User: How can a nanobody grip a surface that mixes charged helical side chains with hydrophobic patches and exposed backbone? The target is an acyltransferase from Cyanobacteriota.

Target: MTLHPKVNPTRRYQLACEQMPLAVYREVAAHLQQVRGVQTELIWQQSQTFDYQQSQIGGLWIEQPVDLDATEQRYLETILAFYQERYGLWVTKDPA

Starting nanobody: QVQLVESGGALVQPGGSLRLSCAASGFTISRYTVRWYRQAPGKEREWVAGINSVTLYTSYEDSVKGRFTISRDDARNTVYLQMNSLKPEDTAVYYCAAAINVDALYESDFKYWGQGTQVTVSS

In silico complex, binder last:
Amino acid sequence: MTLHPKVNPTRRYQLACEQMPLAVYREVAAHLQQVRGVQTELIWQQSQTFDYQQSQIGGLWIEQPVDLDATEQRYLETILAFYQERYGLWVTKDPA
Amino acid sequence: QVQLVESGGALVQPGGSLRLSCAASGFTISRYTVRWYRQAPGKEREWVAGINSVTLYTSYEDSVKGRFTISRDDARNTVYLQMNSLKPEDTAVYYCAAAINVDALYESDFKYWGQGTQVTVSS
Repeated sequence: MTLHPKVNPTRRYQLACEQMPLAVYREVAAHLQQVRGVQTELIWQQSQTFDYQQSQIGGLWIEQPVDLDATEQRYLETILAFYQERYGLWVTKDPA
Repeated sequence: QVQLVESGGALVQPGGSLRLSCAASGFTISRYTVRWYRQAPGKEREWVAGINSVTLYTSYEDSVKGRFTISRDDARNTVYLQMNSLKPEDTAVYYCAAAINVDALYESDFKYWGQGTQVTVSS
């Protein structure tokens, strides 16, 4: 008999919206984190120098439970739809 | 110009399997939420399965959960429905439909429809 710690499985995916400003990405991240079990992380464009002028947003990581409740999944998708309507299409960068 | 074409429908025995294809032309399927619907003779069209364009979340009508799997192949611009353990009640014309809205929920949100492919499950 073996006891193992259980971890809630999650899935991660990366989104980008070409025309979206940094301030809006921060707003999106905050709204998405209101969905139960959802975590987000802004993706900064890498710079080969330490020049502060090269910082920019490359996208947004979303991590959510694989078995997220259908109501919460709907809420998450409604948030994404709100910003898509206003700023343009989301592109999923690492589709399976 | 913009078109969805279903294929793969056939006559199959109960317990059998089929894979349906929904090929898109004139647009990029991965930008759309895609659903499969089905309509049996004399019945209203009903939702079967869906895949969200952005989150890739898959969902299924209760009677097909565990038997059907929706998937997307971006290289082929095609969405698939793998149907296993087929039953006579799965007999229907199967349609794929696409919606640009990330939060598409109602059948009326789906603006692009294929012509359908017939699936018949009969002993």

Advisor: It has to satisfy polar groups while covering nonpolar ones. Initially, binder Asn52 and Thr55 in CDR2 hydrogen-bond to target Glu77, binder Val54 rests against target Leu15 and Trp90, and CDR3 lies along a helix. Numbering is sequential along each chain. All structures and outcomes here are computed, not measured.

User: Judge the Thr55Ala+Tyr57Arg+Leu105Arg variant: does binding drop?

Advisor: Yes, predicted binding drops sharply, and no reliable pose emerges. Thr55 had hydrogen-bonded to target Glu77 and, through backbone, Arg11, while Tyr57 met target Gln73 and Leu105 met target Arg74. Losing a hydroxyl and adding positive charge near Arg74 could both hurt.

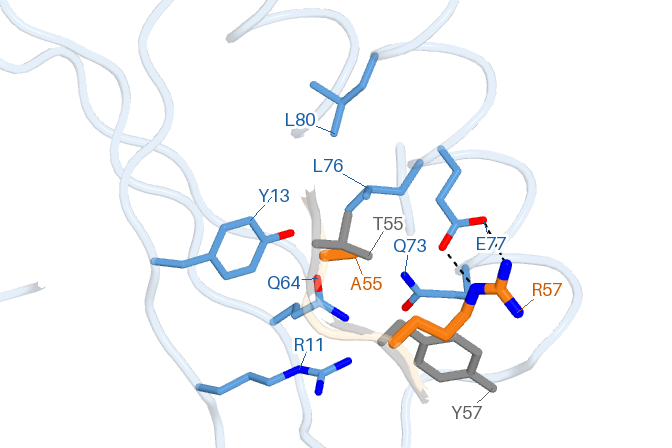
Thr55Ala and Tyr57Arg near target Arg11, Gln73 and Glu77, with old side chains gray, new ones orange and target residues blue. These views use one predicted model apiece and draw its polar contacts as dashes; a bond that most other predictions lack is treated as absent in the text.

User: What's the effect of Tyr57His+Ala99Gly+Ile100Leu+Asn101Ser?

Advisor: Positive, by prediction, so this becomes the running best. His57 keeps the contact with target Gln73. In CDR3, Gly99 makes no lasting contact, Ser101 grazes target Ala81, and Leu100 only brushes target Gln84, where isoleucine had a backbone hydrogen bond. These contacts don't explain the gain.

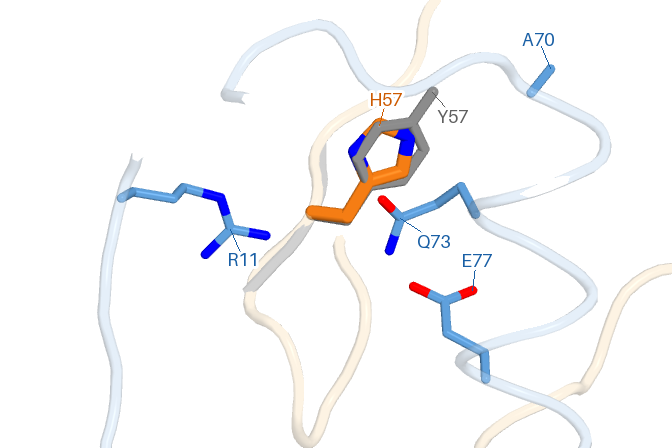
Tyr57His near target Gln73 and Glu77.

User: If His57Tyr+Asp103Ala+Leu105Arg were the only difference from the running best, would binding remain the same?

Advisor: No, it would be expected to fall steeply, with no dependable pose. Asp103 had touched target Ala81 and made a backbone hydrogen bond to Arg74. Tyrosine at 57 was tolerated originally, so suspicion falls on trimming Asp103 or placing arginine beside target Arg74.

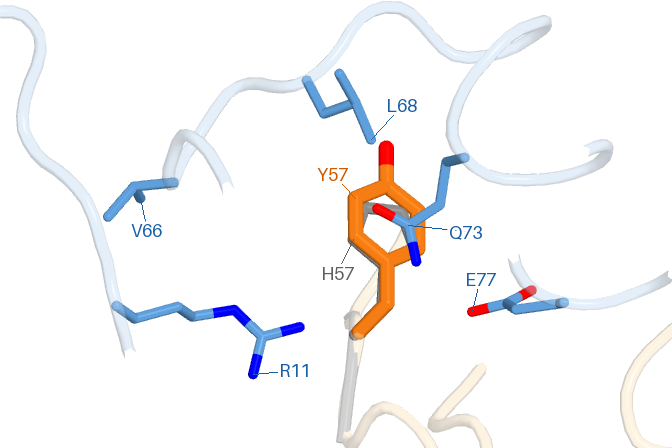
His57Tyr overlaid on the earlier pose, near target Gln73 and Glu77.

User: Predict the direction in which Arg31Lys+Val102Ala+Leu105Tyr shifts affinity.

Advisor: Upward; predicted affinity rises, and all three edits carry forward. Lys31 in CDR1 still meets target Leu89. Ala102 keeps target Ala81 but gives up valine's contacts with Glu77 and Gln84. Tyr105 lies against target Arg74, where a ring may suit the flat, charged group better than leucine does, though no edit is isolated.

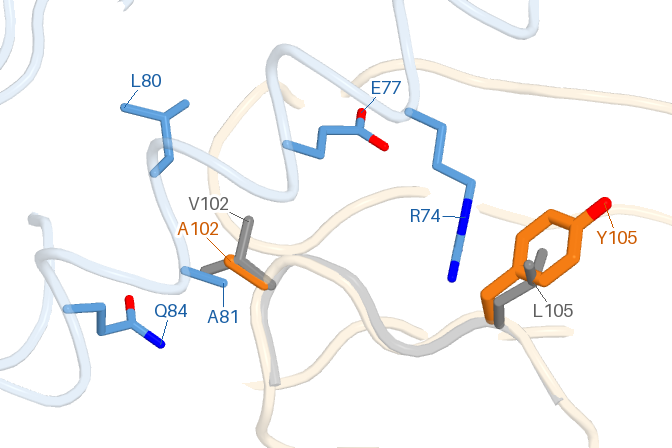
Val102Ala and Leu105Tyr near target Arg74, Glu77 and Ala81.

User: Does Thr55Asn render the binder less effective?

Advisor: Yes, far less effective in the prediction, with no trustworthy pose. Threonine had both nestled against target Tyr13 and hydrogen-bonded to Glu77. Asparagine is also polar, but its longer amide probably cannot reproduce that fit.

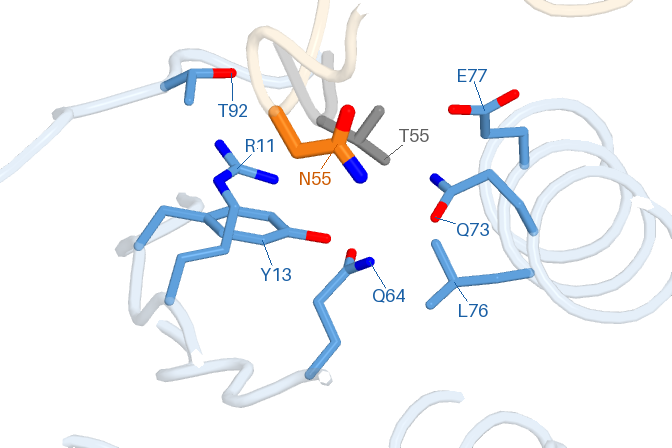
Thr55Asn overlaid on the earlier pose, near target Arg11, Tyr13 and Glu77.

User: Judge the Thr58Leu variant: does binding drop?

Advisor: No, predicted binding climbs, and Leu58 joins the running best. Neither side chain at this CDR2 position steadily touches the target, so contacts leave this step unexplained.

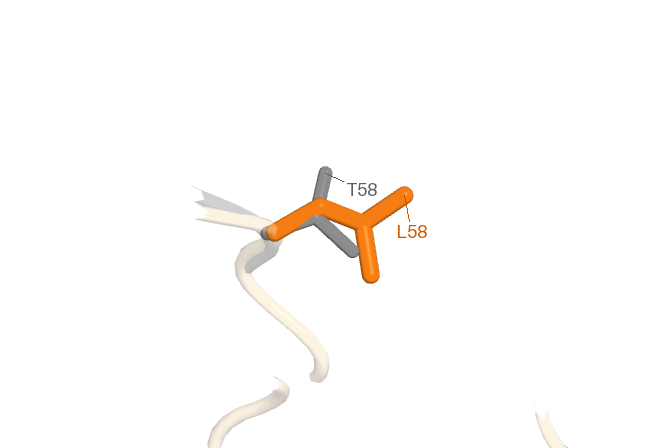
Thr58Leu, with no target residue close enough to draw.

User: What's the effect of Val54Glu+Leu56Phe+Ala102Ser?

Advisor: Negative, strongly so in the prediction, and the pose is uncertain. Val54 had covered target Leu15 and Trp90, Leu56 target Thr92, and Ala102 target Ala81. Burying glutamate's charge on the hydrophobic patch is a plausible cause, though the other edits may contribute.

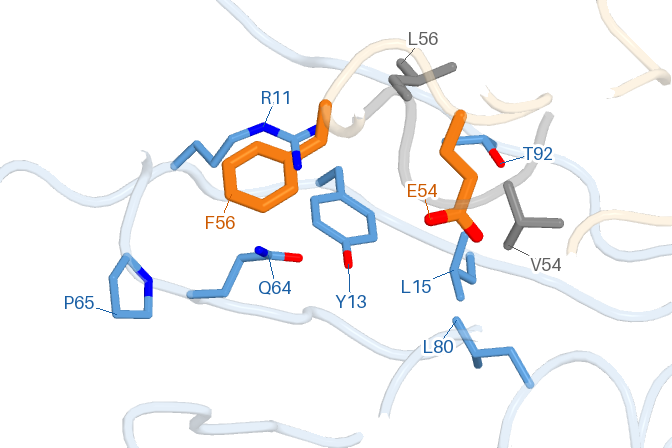
Val54Glu and Leu56Phe overlaid on the earlier pose, near target Leu15 and Thr92.

User: If His57Thr+Asp103Asn+Tyr105Gly were the only difference, would binding remain the same?

Advisor: No, computed binding would decrease greatly. Thr57 gains hydrogen bonds to target Arg11, Gln73 and Glu77. However, Gly105 abandons target Arg74, Asn103 only skims the helix, and binder Leu100 loses target Leu89. The new bonds apparently cannot make up for a looser CDR3.

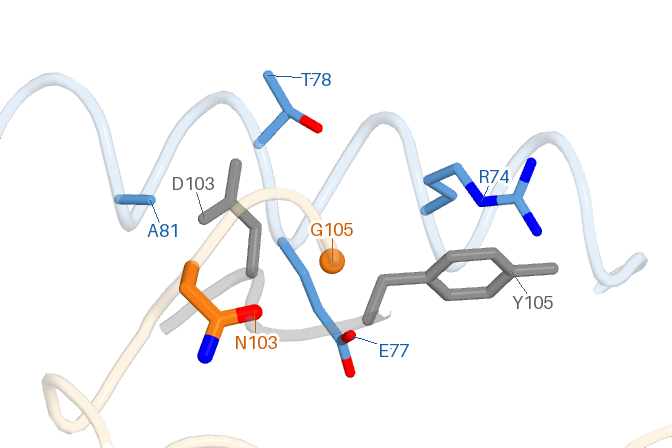
Asp103Asn and Tyr105Gly near target Arg74, Glu77, Thr78 and Ala81.

User: Predict which way Lys31Ile+Ser101Tyr+Tyr105Asp shifts affinity.

Advisor: Downward; predicted affinity plunges, without a credible pose. Lys31 and Ser101 had only light contacts, whereas Tyr105 leaned on target Arg74. Removing that ring or crowding position 101 may be responsible.

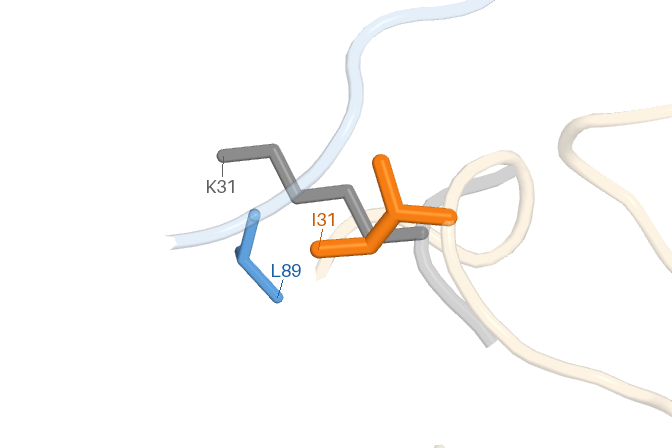
Lys31Ile overlaid on the earlier pose, near target Leu89.

User: Does Ser53Ile+Val54Ser+Tyr105Gln render the binder less effective?

Advisor: Yes, much less effective as modelled, and its placement is unresolved. Ser53 had merely grazed target Thr92. The polar replacements probably sacrifice valine's cover of target Leu15 and Trp90 and tyrosine's fit against Arg74, but their effects cannot be separated.

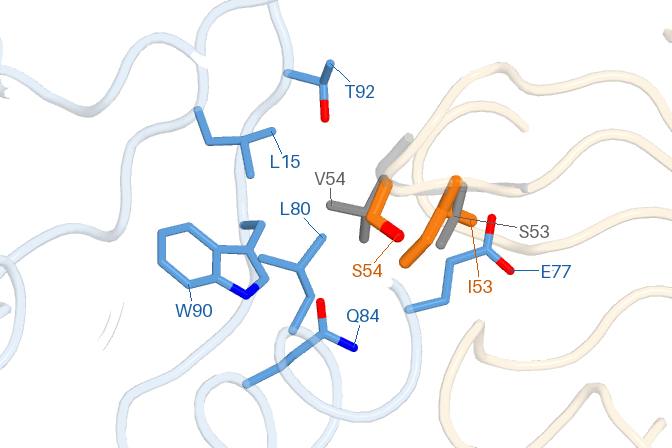
Val54Ser and Ser53Ile overlaid on the earlier pose, near target Leu15, Trp90 and Thr92.

User: Judge the Lys31Tyr+Ser101Ile+Ala102Asp+Tyr105Trp variant: does binding drop?

Advisor: Yes, predicted binding drops heavily, leaving no reliable pose. Ala102 had sat against target Ala81, so aspartate there could bring negative charge near target Glu77. The three other edits add bulk, which may also interfere.

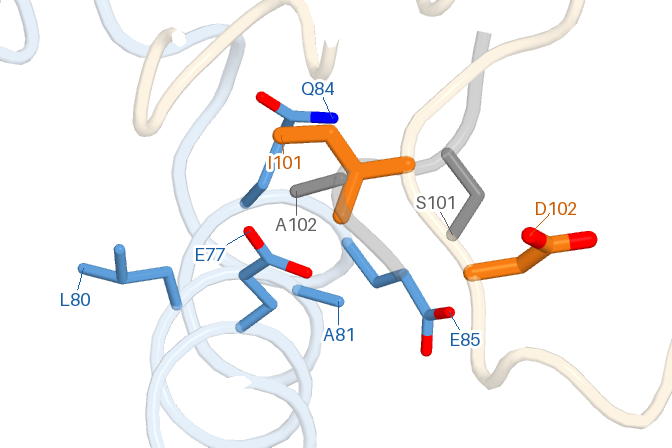
Ala102Asp and Ser101Ile overlaid on the earlier pose, near target Glu77, Ala81 and Glu85.

User: What's the effect of Asp103Lys?

Advisor: Negative, by a large predicted margin. Lysine keeps target Ala81 and forms a salt bridge with Glu85, while binder Tyr105 gains a hydrogen bond to target Glu77. Yet aspartate's packing against target Glu77 and Thr78 disappears, suggesting that close fit matters more here than an added charge pair.

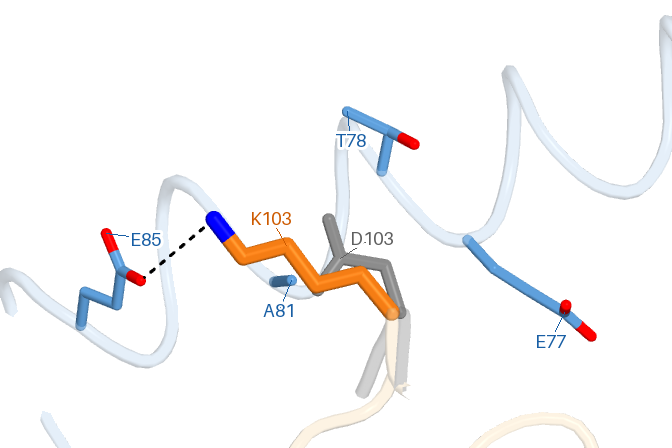
Asp103Lys near target Glu77, Thr78, Ala81 and Glu85.

User: If Asn52Thr+Leu56Met+Ser101Asp+Ala102Val were the only difference, would binding remain the same?

Advisor: No, it would be expected to decrease sharply, with no convincing pose. Valine at 102 was tolerated earlier. Likelier causes include disturbing Asn52's hydrogen bond to target Glu77 and putting Asp101 near the like-charged target Glu85.

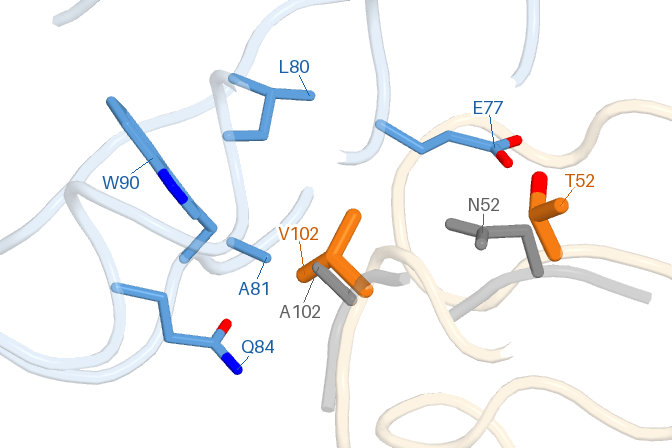
Ala102Val and Asn52Thr near target Glu77, Ala81 and Gln84.

User: Predict the direction in which Leu56Asp shifts affinity.

Advisor: Downward; computed affinity drops a long way. Leucine had rested on target Thr92, whereas aspartate only brushes target Arg11. Binder Leu100 also loses its contacts with target Gln84 and Leu89, which suggests that this CDR2 edit unsettles CDR3 too.

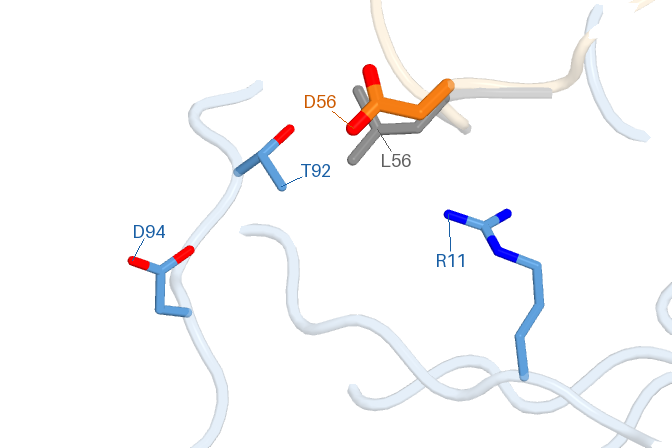
Leu56Asp near target Arg11, Thr92 and Asp94.

User: Does Ser53Thr render the binder less effective?

Advisor: Yes, less effective by prediction, though the loss is milder than in the previous step. Both side chains just graze target Thr92, but binder Leu100 loses target Leu89. The extra methyl may shift how the loops sit.

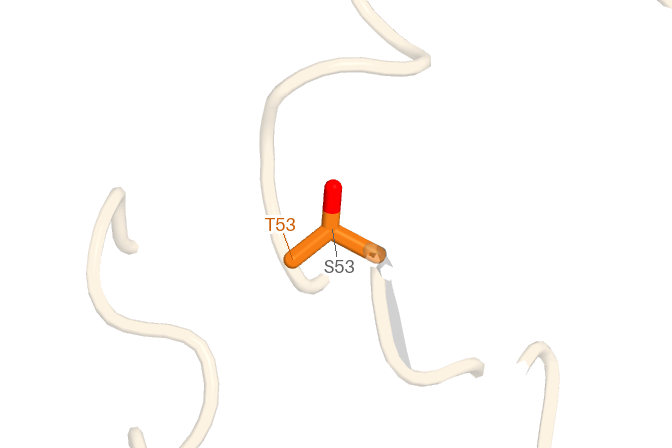
Ser53Thr, with no target residue close enough to draw.

User: Judge the Asn52Ser+Leu56Gly+His57Tyr+Asp103Ala variant: does binding drop?

Advisor: Yes, predicted binding drops steeply, and no dependable pose remains. Asn52 had bonded to target Glu77, Leu56 had met target Thr92, and Asp103 had fitted against the helix. Shortening all three probably removes too much support.

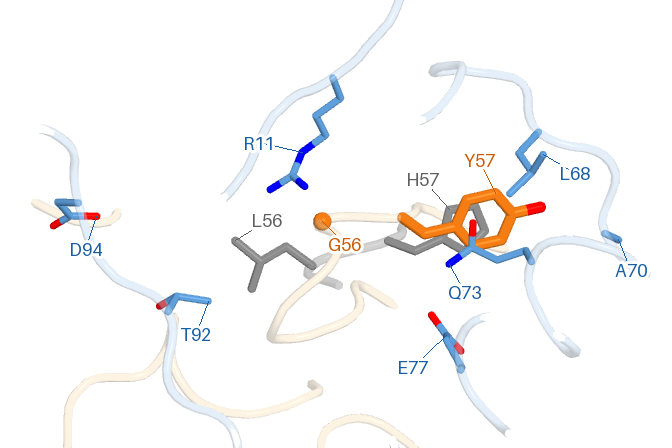
His57Tyr and Leu56Gly near target Gln73, Glu77 and Thr92.

User: Which design comes out best, and what does this target want?

Advisor: The best carries Arg31Lys+Tyr57His+Thr58Leu+Ala99Gly+Ile100Leu+Asn101Ser+Val102Ala+Leu105Tyr. It is predicted to bind far better than the start, with a confidently modelled interface.

Final nanobody: QVQLVESGGALVQPGGSLRLSCAASGFTISKYTVRWYRQAPGKEREWVAGINSVTLHLSYEDSVKGRFTISRDDARNTVYLQMNSLKPEDTAVYYCAAGLSADAYYESDFKYWGQGTQVTVSS

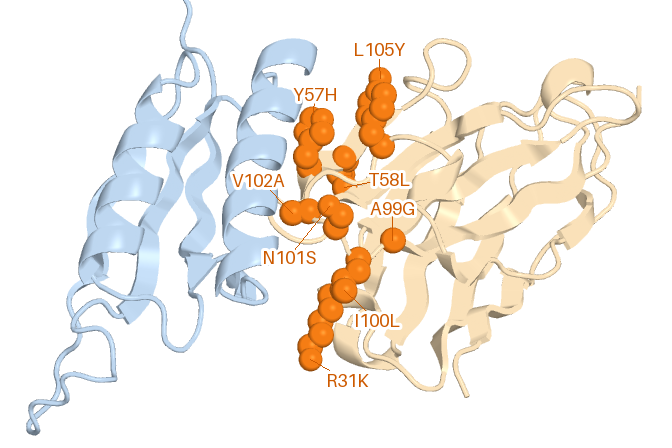
The final complex, with the target pale blue, the binder pale orange and side chains that differ from the start as orange spheres.

In CDR2, the predictions favor compact hydrogen-bonding partners for target Glu77, namely Asn52 and Thr55. Beside them they favor hydrophobic Val54 on target Leu15 and Trp90, Leu56 on target Thr92, and His57 against target Gln73.

In CDR3, they favor Leu100 by target Gln84 and Leu89, small Ala102 on target Ala81, short Asp103 against the helix, and aromatic Tyr105 on target Arg74, although several of these choices appear only in combined edits.

They disfavor asparagine at binder position 55, aspartate at 56, lysine at 103, threonine at 53 and, less certainly, polar residues at 54. Extra hydrogen bonds or salt bridges are not predicted to pay when existing packing is lost.